# Reading a minibinder interface on a Knr4/Smi1-like protein

The starting design is a helical minibinder of 94 residues, modelled against a Knr4/Smi1-like domain-containing protein from Stieleria maiorica. Nothing here is measured: structures and binding effects alike are computational predictions.

Target sequence: MSTFTDNAVLEMFRDLPGHRGCADGEFDAIESRLGIKFPGYYRRLMSFDSDRLINTGMILPLSQIRANTIAEIDPLDGEPPIIVTPRIVFAVDDIRAIFAMDCLGSDDSPVYEFDHYNADEDSQPIKIHDTLAPFFADILRVYLGLR

Starting binder sequence: SYKDDIKELKDDFIEYIEENPDASADELKEQIKIFLKTLQEIKNKAVGDEDTELLIVRAQKLLAKVYRKVKKHGPENLEEYYDKIIDILDELLN

The two are predicted to dock like this:
Amino acid sequence: MSTFTDNAVLEMFRDLPGHRGCADGEFDAIESRLGIKFPGYYRRLMSFDSDRLINTGMILPLSQIRANTIAEIDPLDGEPPIIVTPRIVFAVDDIRAIFAMDCLGSDDSPVYEFDHYNADEDSQPIKIHDTLAPFFADILRVYLGLR
Amino acid sequence: SYKDDIKELKDDFIEYIEENPDASADELKEQIKIFLKTLQEIKNKAVGDEDTELLIVRAQKLLAKVYRKVKKHGPENLEEYYDKIIDILDELLN
């Protein structure tokens, strides 16, 4: 059985009608508050259709990025921070794996994962993708009911 | 409102703990996943309330830590974590 390529998944997403995305001011506010610059790819994708991306259940609304990032920088239990700025949490799953990207102003970023569900005391975030597109394609494949 | 949802979650959490003192590790792990998903749903209703969002994420991290301890060491010695989670839920209700 074949599976859809990442490119085909992203094309199907782009071809859906009724896109609604974030305004520039929403990005600018978070960038100013955290002292970061979102990757251009992330910003373009969320400007295009953040509503569907958020509906996947994993992609955070922009308004939740700060709280989710602060929780990992300033841990409650006195554990060492899992991430430091300008690495920012932009996605979570429903059992608390977090996904982060580097917000240095480059057009793209690797995706890093920290899985609180399976972590040991010495676990570190791991790079799961060299770029953002395959991560979004993976999430969209599930949301769209594709293989 | 999300405060009603938090109250219901707190009541369900306490009730589960009191009614299932002998839950197996597998049973407890599955119930923890349910609580984690419920917190995520409530967090999505609290968009824009950063103090609420931060407290919910902290509760989720504590539940994930309980899940890890149950997975590694079994379902014993969890009371300190349960107390911390209840304290956060109480703070959310203020």

The binder meets the target with its second and third helices. Its Leu54 and Val57 lie against the target helix bearing Ala67, Asn68 and Ala71, while its Leu36 rests on the target's Ile95. Binder Glu50 forms salt bridges with target Arg33 and Arg66, and binder Lys61 with target Glu72. Further along, binder Tyr67 and Arg68 reach the target loop around Tyr117.

Each candidate carries one or more substitutions in the incumbent, the best binder so far, and is compared with it.

## Arginine 68 to histidine

How does predicted binding shift, if at all, with arginine 68 to histidine? It shifts sharply upward, and this candidate becomes the incumbent.

On the third helix, arginine lies across the target's His116, Tyr117 and Ala119, whereas histidine keeps only Tyr117. A compact ring may suit that aromatic neighbour better than a long, flexible chain. Contacts also change elsewhere: binder Gln40 and Asn44 gain hydrogen bonds to target Gln64, and binder Lys33 replaces Lys37 as the partner of target Asp94. The benefit may therefore come from the whole binder settling differently.

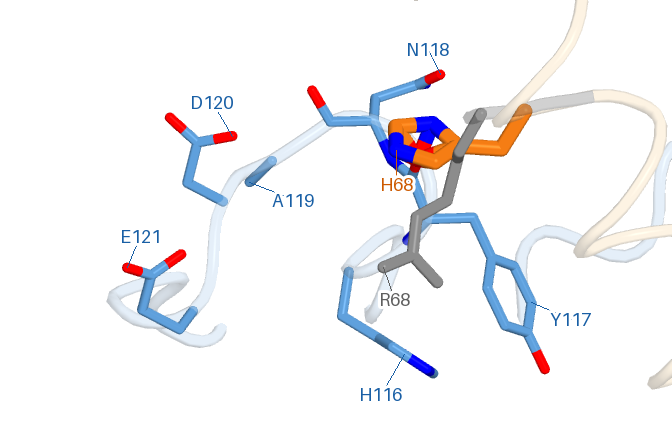
Arginine 68 (gray) to histidine (orange), with target residues including His116, Tyr117 and Ala119 in blue. Dashes in these pictures mark polar contacts in a single prediction; some don't hold up in repeat predictions, and the text doesn't count them.

## Valine 57 to leucine

After valine 57 to leucine, how well is the binder expected to bind? Less well than before, so valine stays.

Leucine keeps this third-helix position's contacts with target Ala67 and Asn68 and adds Ala71. However, binder Arg58 loses its hydrogen bond to the backbone of target Asp74, and binder Lys61 no longer lies snugly against target Glu72. Despite some new contacts elsewhere, the longer side chain seems to disturb a close fit.

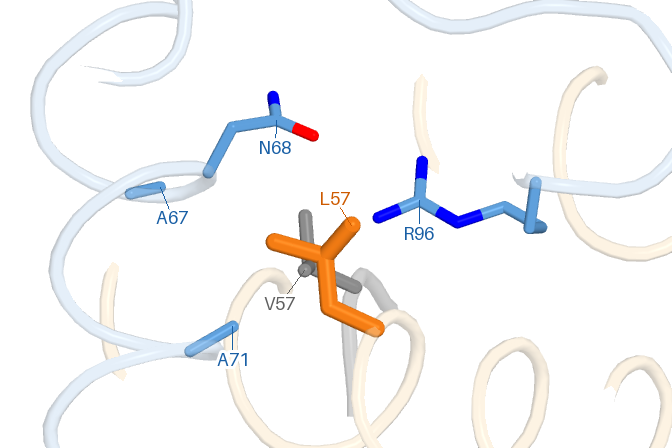
Valine 57 to leucine, near target Ala67, Asn68 and Ala71.

## Leucine 62 to valine, lysine 65 to glutamate and lysine 84 to glutamate

Do leucine 62 to valine, lysine 65 to glutamate and lysine 84 to glutamate leave predicted binding unchanged? No, it goes down, and the incumbent stands.

Neither residue at binder position 62 has a lasting target contact. The charge reversals remove the salt bridges from Lys65 to target Glu79 and from Lys84, on the fourth helix, to target Asp77. Glutamates plausibly suit this acidic loop poorly, but the candidate cannot show which substitution is responsible.

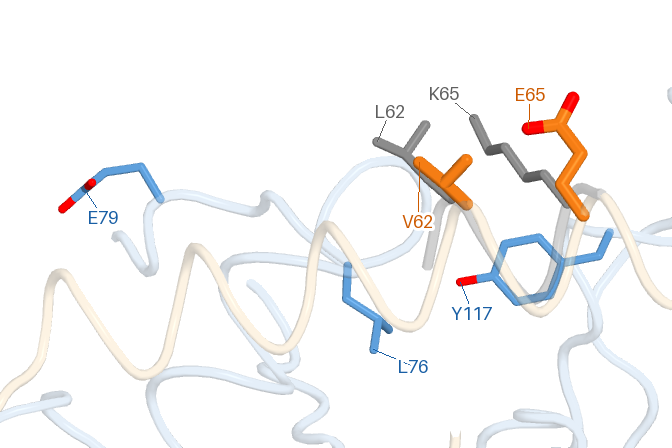
Lysine 65 to glutamate and leucine 62 to valine, with target Leu76, Glu79 and Tyr117.

## Glutamate 50 to glutamine, leucine 62 to isoleucine and lysine 72 to serine

What do glutamate 50 to glutamine, leucine 62 to isoleucine and lysine 72 to serine do to computed affinity? Affinity decreases, and none is kept.

All lie on the third helix. Neutral Gln50 trades the salt bridges with target Arg33 and Arg66 for a hydrogen bond to Arg33. Binder Ile62 only grazes target Leu76, and Ser72 skims target Tyr117 and Asn118, where their predecessors made no regular contact. The lost charge is the likeliest cause, though it is not tested alone.

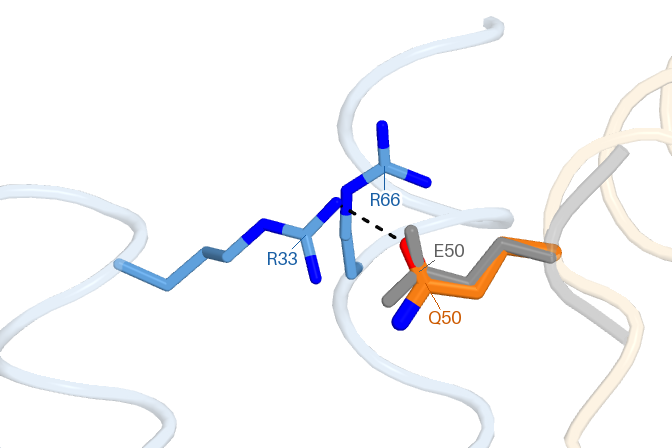
Glutamate 50 to glutamine, beside target Arg33 and Arg66.

## Lysine 43 to leucine

Does lysine 43 to leucine make the binder stickier in the model? Yes, much stickier, and this is the new incumbent.

Lysine on the second helix rests against target Gln64, but brings its positive charge near target Arg96. Leucine keeps the Gln64 contact without the charge, so the gain probably reflects relief from repulsion while the packing is preserved.

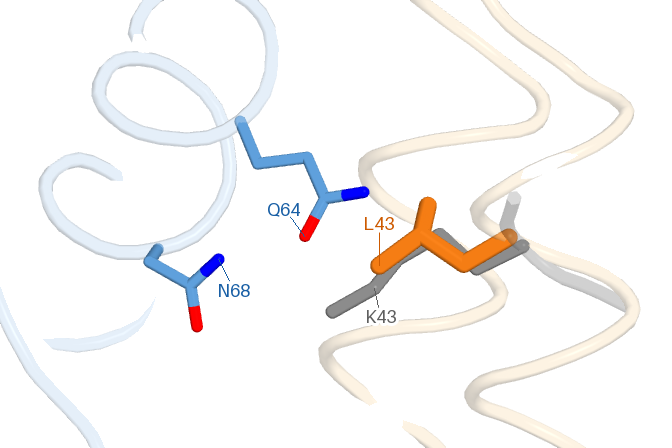
Lysine 43 to leucine, beside target Gln64 and Asn68.

## Glutamate 53 to isoleucine, leucine 54 to valine and leucine 62 to phenylalanine

Would glutamate 53 to isoleucine, leucine 54 to valine and leucine 62 to phenylalanine be an upgrade? No, the prediction is a large downgrade, and the incumbent remains.

Along the third helix, Ile53 turns a glancing contact with target Ala67 into a firm one, and Phe62 reaches target Asp77. Val54, however, loses target Ala71. Binder Val57 shifts from target Ala67 and Asn68 to Ala71, and binder Gln40 loses its hydrogen bond to target Gln64. The added hydrophobic contacts apparently cannot offset a disturbed central fit.

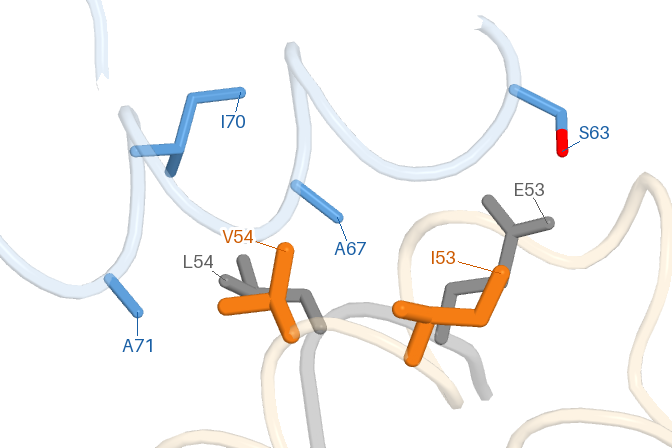
Leucine 54 to valine and glutamate 53 to isoleucine, with target Ser63, Ala67, Ile70 and Ala71.

## Leucine 43 to phenylalanine

Which way does modelled binding move with leucine 43 to phenylalanine? It moves downward, so leucine is retained.

The ring keeps target Gln64 and also reaches target Ala67, but binder Leu54 loses its own contact with that alanine. Both side chains at position 43 are uncharged, so size or shape is the likely problem, with phenylalanine intruding on a neighbour's place.

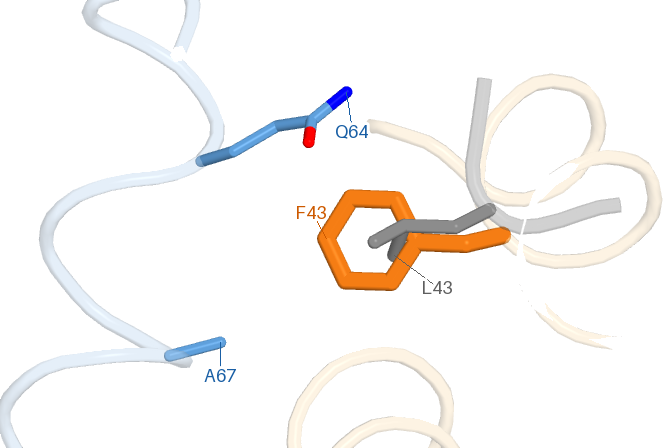
Leucine 43 to phenylalanine, near target Gln64 and Ala67.

## Tyrosine 67 to phenylalanine

After tyrosine 67 to phenylalanine, how well should the binder bind? About as well as before, by prediction, and tyrosine stays.

Either ring on the third helix leans against target Ile95, which suggests that the hydroxyl contributes little. A new salt bridge between binder Glu53 and target Arg66 brings no evident benefit.

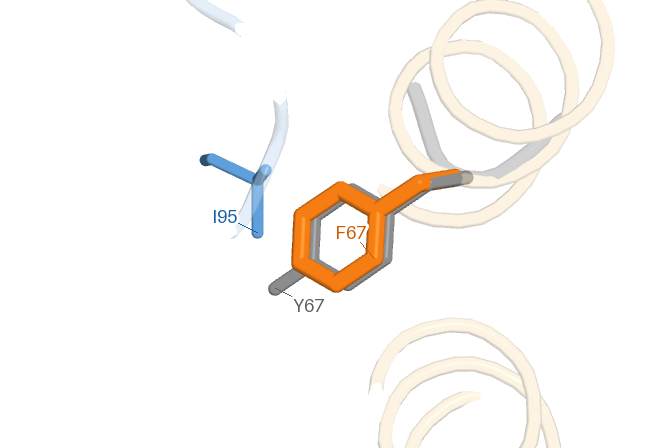
Tyrosine 67 to phenylalanine, against target Ile95.

## Leucine 54 to valine

Does leucine 54 to valine, on its own, leave predicted binding unchanged? No, it falls steeply, and the candidate is set aside.

Leucine spans the target's Ala67, Ile70 and Ala71. The shorter valine misses Ala71, and although binder Val57 picks up that contact, the hydrophobic patch is presumably less well filled. This substitution could by itself account for the large loss when it came with Ile53 and Phe62.

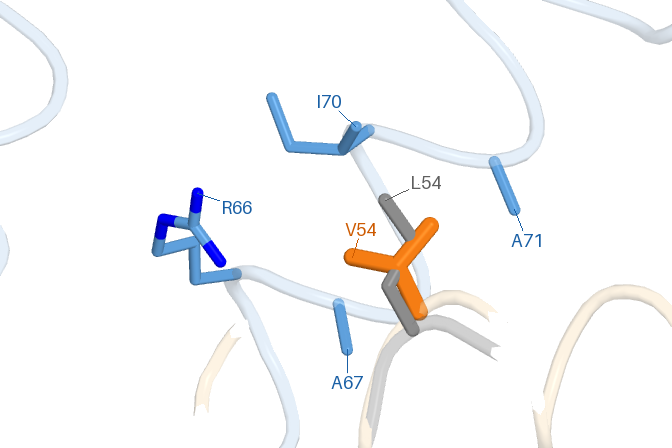
Leucine 54 to valine, facing target Ala67, Ile70 and Ala71.

## Leucine 9 to phenylalanine, valine 47 to glutamate and alanine 64 to serine

How do leucine 9 to phenylalanine, valine 47 to glutamate and alanine 64 to serine affect computed affinity? Affinity increases, and all three enter the incumbent.

Binder position 9, on the first helix, stays clear of the target. In a binder loop, Glu47 settles against target Ser63, which valine only brushes. On the third helix, Ser64 exchanges alanine's contacts with target Arg96 and Tyr117 for a hydrogen bond to the backbone of target Ile95. A small hydroxyl is well suited to reaching exposed backbone, but the credit cannot be divided among the three.

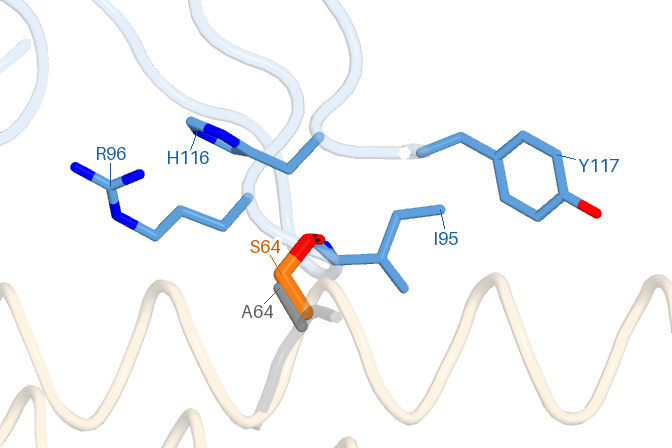
Alanine 64 to serine, with target Ile95, Arg96 and Tyr117.

## Glutamine 40 to aspartate, glutamate 50 to leucine and lysine 84 to tyrosine

Do glutamine 40 to aspartate, glutamate 50 to leucine and lysine 84 to tyrosine make the binder stickier? No, it is predicted to be far less sticky, and the incumbent holds.

The shorter Asp40, on the second helix, loses the hydrogen bond to target Gln64. Leu50 lies against target Arg66, Ala67 and Ile70 but cannot form salt bridges with Arg33 and Arg66, and Tyr84 gives up the one to target Asp77. Binder Arg58 also lets go of the target's Asp74 backbone. New contacts from binder Leu36 and Gln60 to target Arg96 apparently cannot repay these combined polar losses.

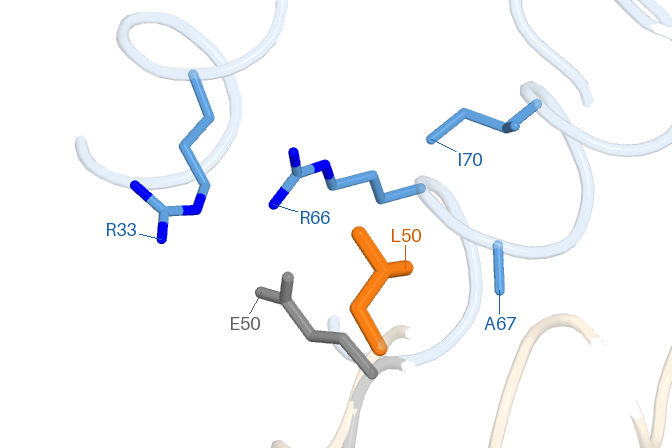
Glutamate 50 to leucine, among target Arg33, Arg66, Ala67 and Ile70.

## Lysine 65 to glutamate

Suppose lysine 65 to glutamate comes alone: is that an upgrade? No, the prediction is more of a wash, and lysine stays.

A salt bridge from the third helix to target Glu79 becomes a pairing of like charges, yet little changes, perhaps because water screens them. This hints that the earlier loss involving Glu65 owed more to Val62 or Glu84, although the incumbent has since changed.

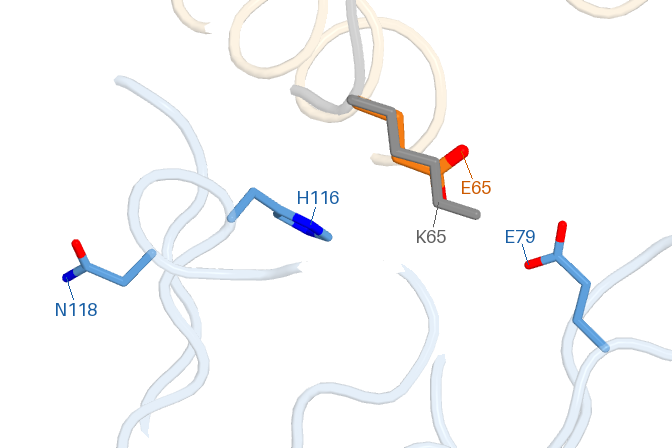
Lysine 65 to glutamate, near target Glu79, His116 and Asn118.

## Lysine 69 to leucine

Does predicted binding shift with lysine 69 to leucine? It does not shift appreciably, so the incumbent is kept.

Neither side chain at this third-helix position engages the target consistently, leaving leucine no obvious surface to cover. Binder His68 gains a contact with target His116, to no clear effect.

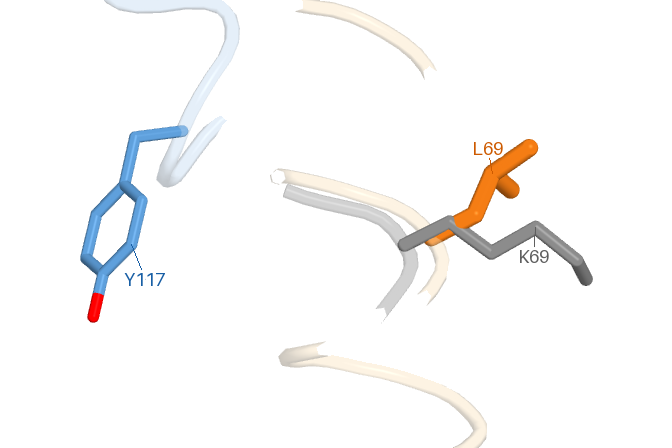
Lysine 69 to leucine, shown with target Tyr117.

## Lysine 61 to aspartate

After lysine 61 to aspartate, how well does the modelled binder bind? Probably about as well as before, and lysine remains.

From the third helix, lysine bonds to the backbone of target Ala71 and pairs with target Glu72. Aspartate loses these bonds and sits near Glu72's like charge, but finds a salt bridge with target Arg96 and a hydrogen bond to target His116. With both charges on offer nearby, the gains and losses may cancel.

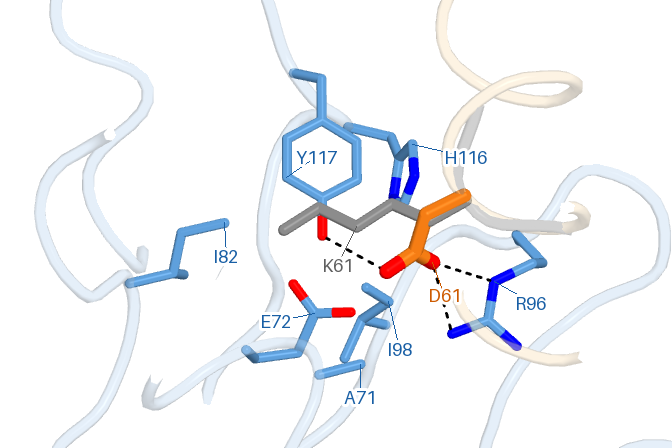
Lysine 61 to aspartate, among target Ala71, Glu72, Arg96 and His116.

## Histidine 73 to glutamine

Does histidine 73 to glutamine leave computed binding unchanged? Yes, essentially, and the substitution is not adopted.

This third-helix histidine only just reaches target Asp120, so glutamine forfeits little by losing touch. New contacts from binder His68 to target His116 and binder Lys71 to target Tyr117 make no apparent difference.

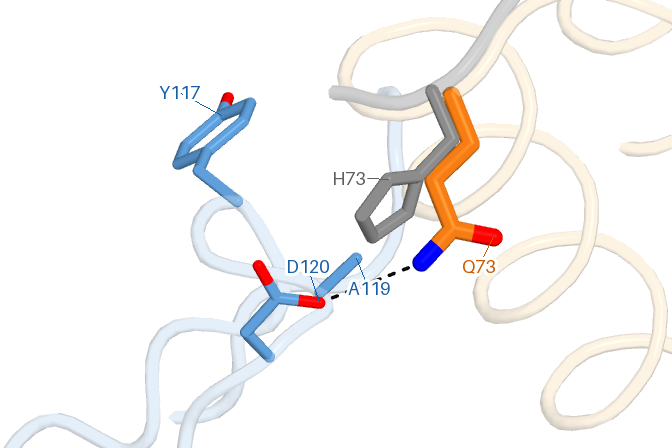
Histidine 73 to glutamine, with target Tyr117, Ala119 and Asp120.

## Lysine 61 to arginine

What is the effect of lysine 61 to arginine on predicted affinity? There is no discernible effect, and the incumbent stays.

Arginine keeps the salt bridge to target Glu72, adds one to Glu79 and rests against Ala71 and His116. It also loses the backbone hydrogen bond and approaches the positive target Arg96. As with aspartate, the mixed charges here seem to take back what they give.

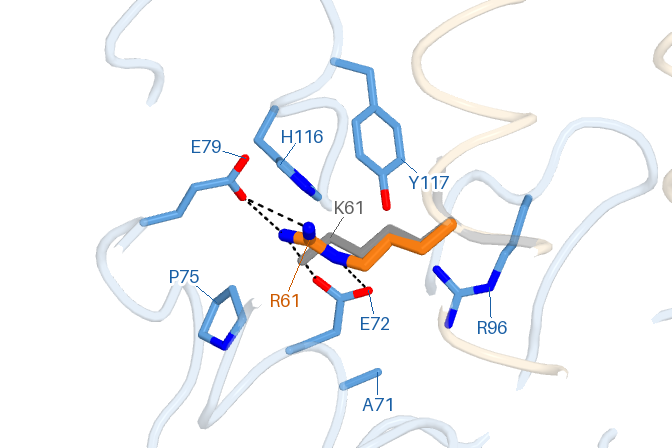
Lysine 61 to arginine, among target Glu72, Glu79, Arg96 and His116.

## The final design

The best design carries arginine 68 to histidine, lysine 43 to leucine, leucine 9 to phenylalanine, valine 47 to glutamate and alanine 64 to serine. It is predicted to bind far better than the start, with a confidently modelled interface.

Final binder sequence: SYKDDIKEFKDDFIEYIEENPDASADELKEQIKIFLKTLQEILNKAEGDEDTELLIVRAQKLLSKVYHKVKKHGPENLEEYYDKIIDILDELLN

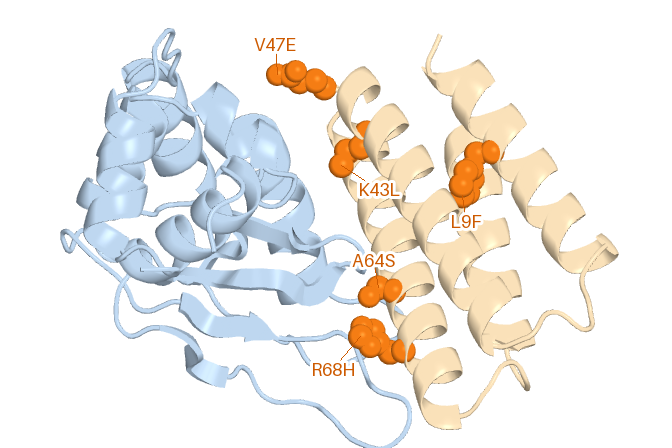
The final complex, with the target pale blue, the binder pale orange and the side chains that differ from the start as orange spheres.

## What this target wants

The predictions favor a closely fitted hydrophobic centre on the target helix from Gln64 to Ala71. Binder position 54 needs leucine's reach, position 57 prefers valine to leucine, and position 43 does best with leucine, avoiding both a positive charge near target Arg96 and a bulky ring. At binder position 68, histidine against target Tyr117 is strongly favored over arginine, while either tyrosine or phenylalanine at 67 covers target Ile95.

Around this centre, the predictions favor keeping binder Glu50 by target Arg33 and Arg66, Gln40 by target Gln64 and Lys84 by target Asp77, along with the incoming Phe9, Glu47 and Ser64. That evidence all comes from grouped substitutions. Binder positions 61, 65, 69 and 73 tolerate the changes tried. The main things to avoid are shortening Leu54, crowding its neighbours and trading established polar partners for extra hydrophobic contact.